# Antibody Fv variants against RuvC

Target, the crossover junction endodeoxyribonuclease RuvC from Katanobacteria: MILFGVDPGTATTGYGVVSADSDGLMTSIDYGQIKTSKDLLMTERLWRIYNSTKVLVQKHKPDVMIVEQIFFNTNTKTAITVGQSRGIILLVAGEHKIPVFEYTALQAKMVLTGYGRSEKEVVRAKVAEFLNIKTTIKPIDASDALAIAICHGIKVLSKS

Starting Fv: VH: DVQLQESGPGLVKPSQSLSLTCSVTGYKILPFLLSSWIRQFPGNKLEWMGYILTNGNTNFNPSLKSRFSITRDTSKNQFFLKLNSVTTEDTATYYCTRNLFLSDYFEFWGQGTSVTVSS VL: DIQLTQTTSSLSASLGDRVTISCRASQDIKDYLNWYQQKPDGTVKLLIYYTSNLQSGVPSRFTASGSGRDYSLAISNLEQEDIATYFCQQGYNNLYTFGGGTKLEIK

The site centred on target helices bearing hydrophobic V111, L112 and F130 alongside charged K126 and E129. Initially, CDR-H3 lay against V111 to G114 and K126, CDR-H2 hydrogen-bonded to E129, and CDR-H1 reached L157 and S158. Light-chain tyrosines met Y115 and V122.

All structures here, and every gain or loss in binding, were computed rather than measured. Binder residues are marked heavy or light; unmarked residues are the target's. Numbering runs sequentially along each chain, and the parent sequence means the best design so far.

## Heavy T to S at position 54; light Y to R at position 92

Predicted binding improved, and this variant became the parent sequence. Heavy position 54 only grazed F130 with either side chain, light position 92 had no lasting contact before or after, and heavy L30 left S158. These contacts did not explain the gain.

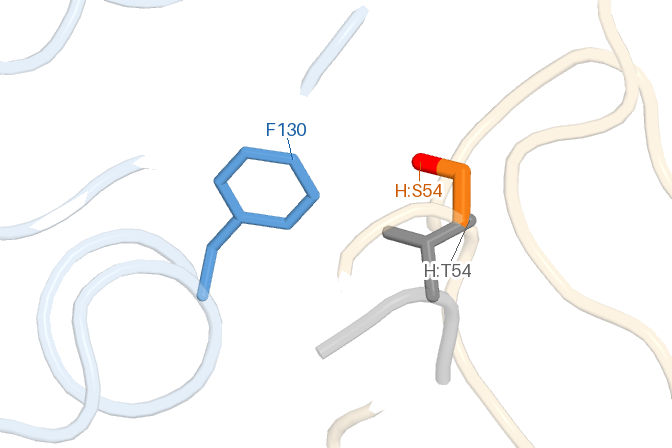
Heavy T to S at position 54 near F130, with the old side chain gray, the new orange and the target blue. Each close-up shows one of several predicted models, with close polar atoms joined by dashes; the text follows the consensus of the predictions, so the two can differ.

## Heavy L to Y at position 53 and S to G at 103

The pair came out far behind in the prediction and was dropped. Heavy L53 had rested against E129, while heavy S103 had skimmed T113 and G114. The variant could not be placed reliably, leaving the cause unclear.

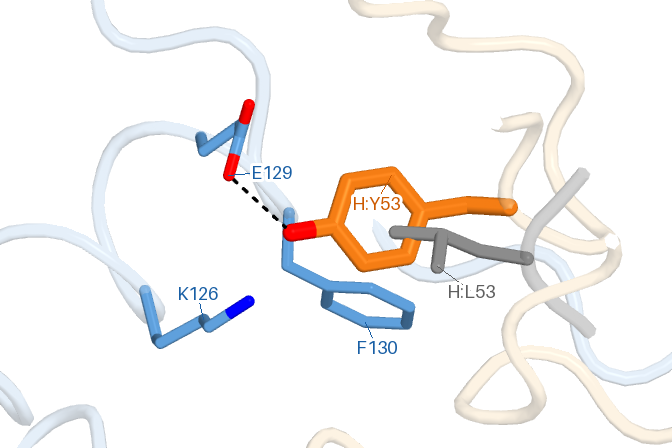
Heavy L to Y at position 53, with K126, E129 and F130.

## Heavy S to A at position 103 and Y to L at 105; light N to Y at position 94

By the model, this variant was far less likely to bind, and the parent sequence stood. No dependable complex emerged. Heavy Y105 had covered G114 and hydrogen-bonded to its backbone, which a leucine side chain cannot do. That loss may have mattered, since the other two positions had made only glancing contacts.

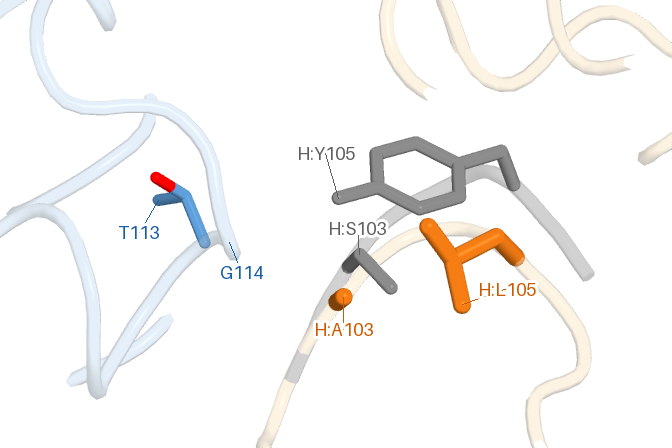
The swaps to heavy A103 and L105, with T113 and G114.

## Heavy L to V at position 102 and S to F at 103

Predicted binding was greatly reduced, so neither swap was kept. Heavy L102 had packed against L112 and F130, its backbone hydrogen-bonding to V111 and K126. In a shifted pose, valine touched K126 and F130 but made neither bond. Heavy F103 lay on T113 and G114, and heavy Y105 lost its bond to G114. The shorter valine, the bulky ring or both may have unseated the loop.

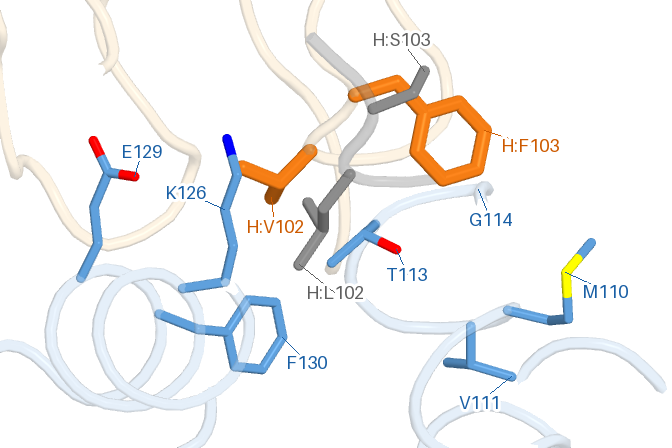
The swaps to heavy V102 and F103, with target V111, T113, G114, K126 and F130.

## Heavy Y to F at position 51 and L to V at 102; light Y to F at position 50

These swaps were predicted to impair binding severely and were discarded. The pose was uncertain, but heavy F51 lacked the hydroxyl that had bonded to E129, and valine again shortened the side chain facing L112 and F130. Either could have contributed. Light position 50 retained a ring like the one that had met Y115.

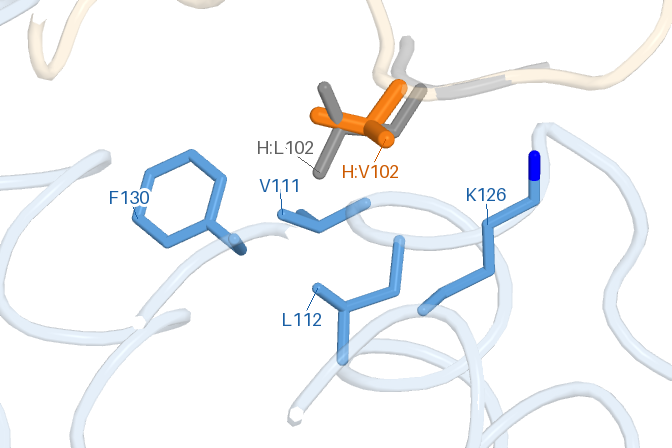
Heavy L to V at position 102, with V111, L112, K126 and F130.

## Heavy K to S at position 28, L to Y at 53, L to K at 100 and F to L at 101

This variant came out ahead in the prediction, and all four swaps carried forward. Heavy Y53 kept leucine's contact with E129 while adding a hydrogen bond there and packing against F130, as suits a ring with a polar tip. The pose shifted: heavy position 101 moved from M110, V111 and G114 to F130, and previously unengaged heavy position 100 reached G114. Heavy position 28 stayed clear.

Together, the new contacts apparently outweighed the loss of both backbone hydrogen bonds from heavy L102.

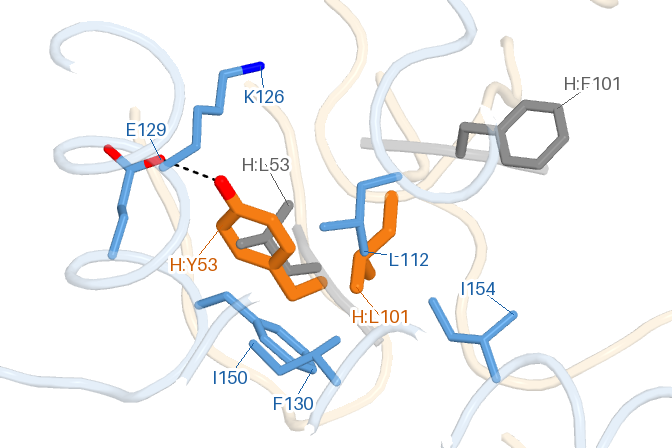
The swaps to heavy L101 and Y53 near E129, F130 and I154, with the old binder overlaid on the new pose.

## Heavy L to Y at position 33 and S to G at 103; light N to S at position 94

The model made this variant more likely to bind, and it became the parent sequence. Heavy G103 kept a backbone bond to K126 but gave up T113, which heavy K100 took over. Heavy N59 gained a bond to E129 as heavy N57 lost one. Neither heavy Y33 nor light S94 engaged the target steadily.

Heavy Y53 and G103 had fared badly together earlier, so their effect seemed to depend on the surrounding sequence.

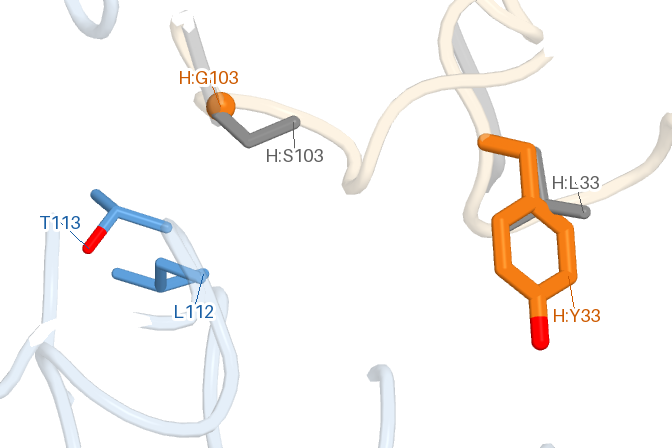
The swaps to heavy G103 and Y33, with L112 and T113.

## Heavy F to H at position 32 and N to P at 55

Predicted binding fell sharply, and the pair was rejected. No reliable pose remained. Heavy F32 had lain against I154, L157 and S158, a largely hydrophobic patch probably less suited to histidine. Heavy N55 had bonded to the backbones of M26 and F130, whereas proline has no hydrogen-bond donor.

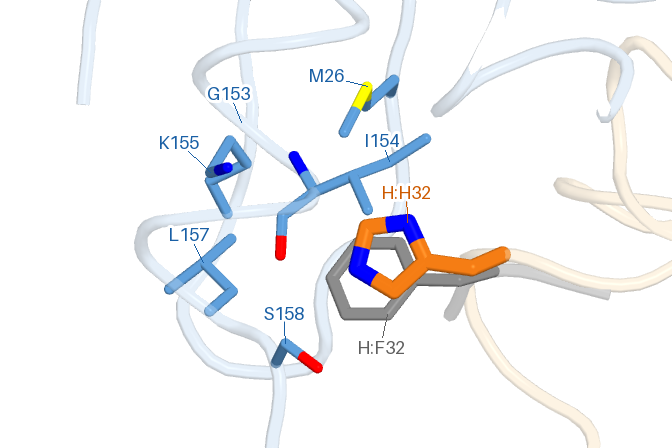
Heavy F to H at position 32, overlaid on the earlier pose, with I154, L157 and S158.

## Heavy F to L at position 32 and Y to I at 53; light N to V at position 53

This set finished far behind in the prediction and was not retained. Heavy L32 no longer reached L157, heavy I53 lost the hydrogen bond to E129, and CDR-H2 traded bonds to the M26 and F130 backbones for others. Closer packing of light V53 against Y115 did not compensate, suggesting that one or both aromatic rings mattered.

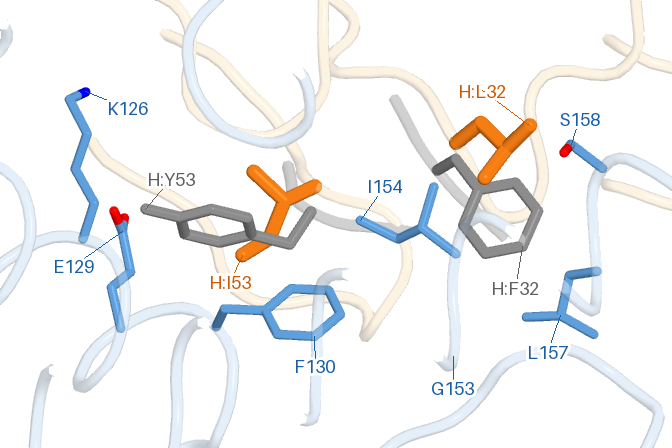
The swaps to heavy L32 and I53, with E129, F130, I154 and L157.

## Heavy P to S at position 31 and D to P at 104; light R to Y at position 92

Binding was much less likely by the model, so the parent sequence stayed. In that sequence, heavy P31 touched G24, heavy D104 formed a salt bridge with K126, and light R92 had by now formed another with E119. The variant had no trustworthy pose, perhaps because both charges vanished or because proline constrained CDR-H3.

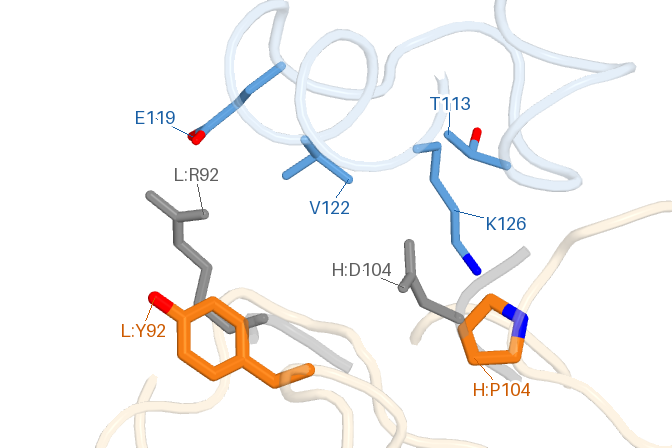
The swaps to heavy P104 and light Y92, with E119 and K126.

## Heavy Y to D at position 53; light R to K at position 92

Predicted binding was reduced, and both swaps were set aside. Heavy D53 still touched F130 but lost E129, plausibly through repulsion between acids. Light K92 kept the positive charge yet lost the E119 salt bridge and merely brushed V122, suggesting that arginine's reach and shape counted.

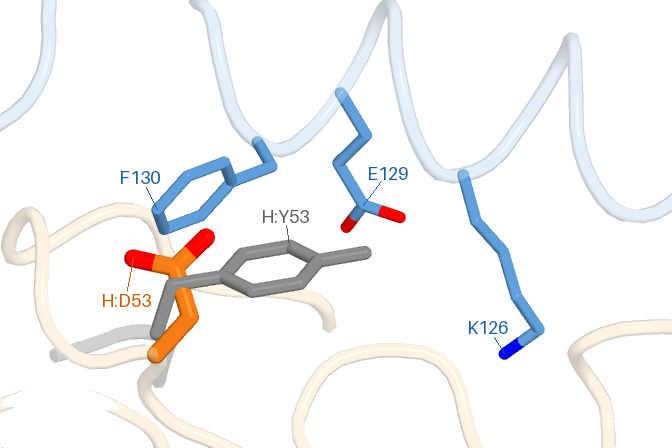
Heavy Y to D at position 53, with K126, E129 and F130.

## Heavy L to T at position 30 and D to P at 104; light R to Y at position 92

The combination was predicted to impair binding greatly and was dropped. Heavy L30 had touched D23, but the variant's placement was too uncertain to show what threonine did. This second setback with heavy P104 and light Y92 cast suspicion on that pair without separating the two.

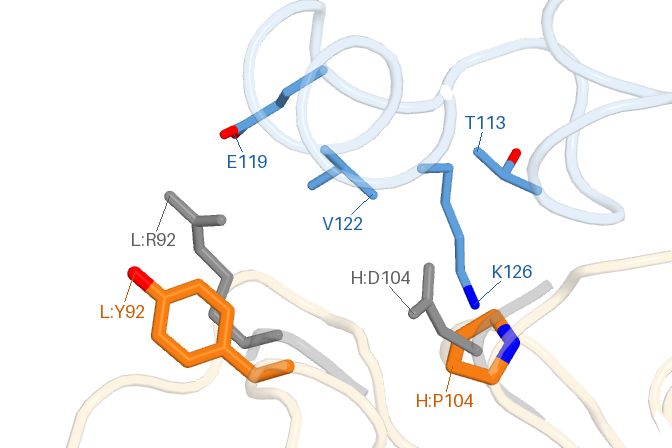
The swaps to heavy P104 and light Y92, with T113, E119, V122 and K126.

## Heavy L to T at position 30, P to G at 31 and N to S at 99

These swaps were predicted to improve binding and entered the parent sequence. Heavy T30 kept the D23 contact and formed a backbone-to-backbone bond with G24. Heavy G31 gave up proline's contact with G24, but heavy F32 spread onto G24 and M26, and heavy S54 bonded to the G24 backbone. Heavy position 99 remained unengaged. Glycine's flexibility may have let CDR-H1 settle closer, though no variant isolated it.

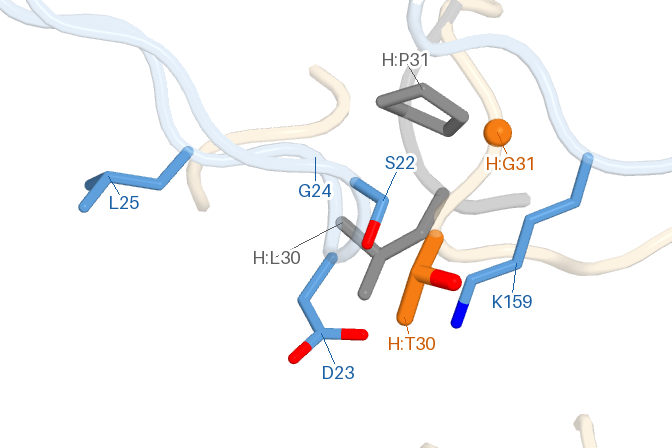
The swaps to heavy T30 and G31, with D23, G24 and L25.

## Heavy Y to A at position 51, N to T at 55 and L to I at 102; light Y to F at position 50

The prediction put this variant far behind, leaving the parent sequence in place. Its binding geometry was unresolved. Heavy Y51 had held E129, heavy N55 had bonded to G24, M26 and F130, and heavy L102 had nestled against L112, K126 and F130. Altering all three probably disturbed the core interface; the part played by light F50 was unknown.

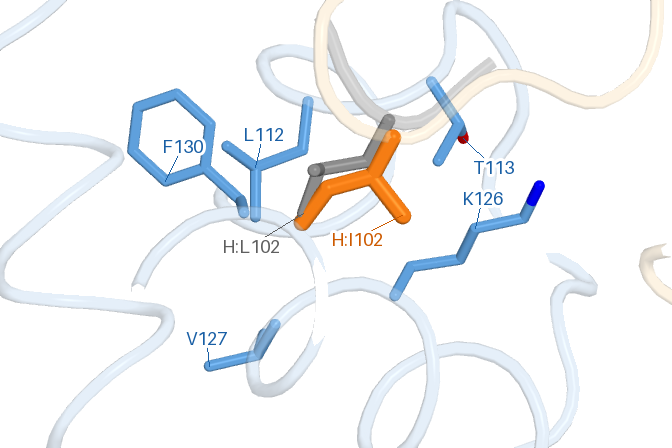
Heavy L to I at position 102, with L112, K126 and F130.

## Heavy F to L at position 32, Y to N at 51 and L to V at 101; light Y to N at position 96

Predicted binding dropped steeply, and nothing carried forward. The shorter asparagines lost the bonds from heavy Y51 to E129 and light Y96 to K126. Heavy L32 kept I154 and found V111 but left G24, M26, L157 and S158. Heavy V101 added packing and a backbone bond with L112, apparently too little to offset those losses.

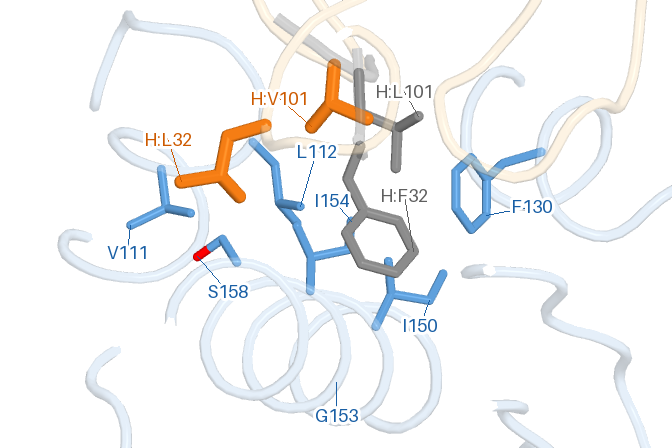
The swaps to heavy L32 and V101, with V111, L112, F130 and I154.

## Final design and site preferences

The best design, far ahead of the start in predicted binding: VH: DVQLQESGPGLVKPSQSLSLTCSVTGYSITGFYLSSWIRQFPGNKLEWMGYIYSNGNTNFNPSLKSRFSITRDTSKNQFFLKLNSVTTEDTATYYCTRSKLLGDYFEFWGQGTSVTVSS VL: DIQLTQTTSSLSASLGDRVTISCRASQDIKDYLNWYQQKPDGTVKLLIYYTSNLQSGVPSRFTASGSGRDYSLAISNLEQEDIATYFCQQGRNSLYTFGGGTKLEIK

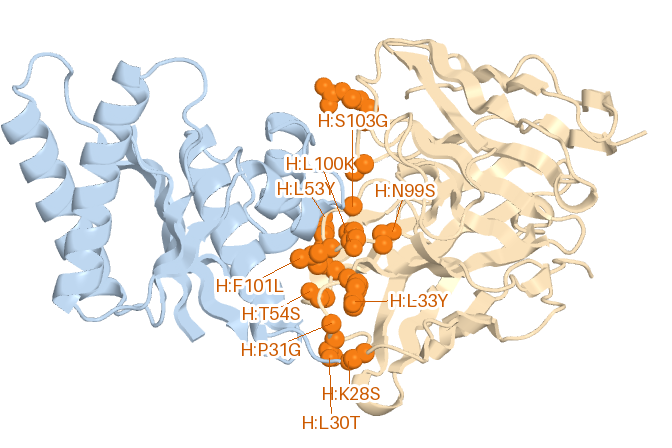
The final complex, with the target pale blue, the binder pale orange and changed side chains as orange spheres.

The predictions favored hydrophobic coverage of L112, F130 and I154, supplied by an aromatic ring at heavy position 32 and leucines at heavy positions 101 and 102. Charged target residues suited polar partners: tyrosines at heavy positions 51 and 53 for E129, light Y96 for K126, and light R92 for E119 and E121. Small polar residues at heavy positions 30, 54, 55 and 57 bonded to the target backbone at G24, M26 and F130, while glycine was accommodated at heavy positions 31 and 103.

The predictions disfavored variants that removed those rings or hydroxyls, put valine or isoleucine at heavy position 102, introduced proline at heavy position 55 or 104, placed an acid beside E129, or replaced light R92. Because every variant combined swaps, each single-position preference remains an inference.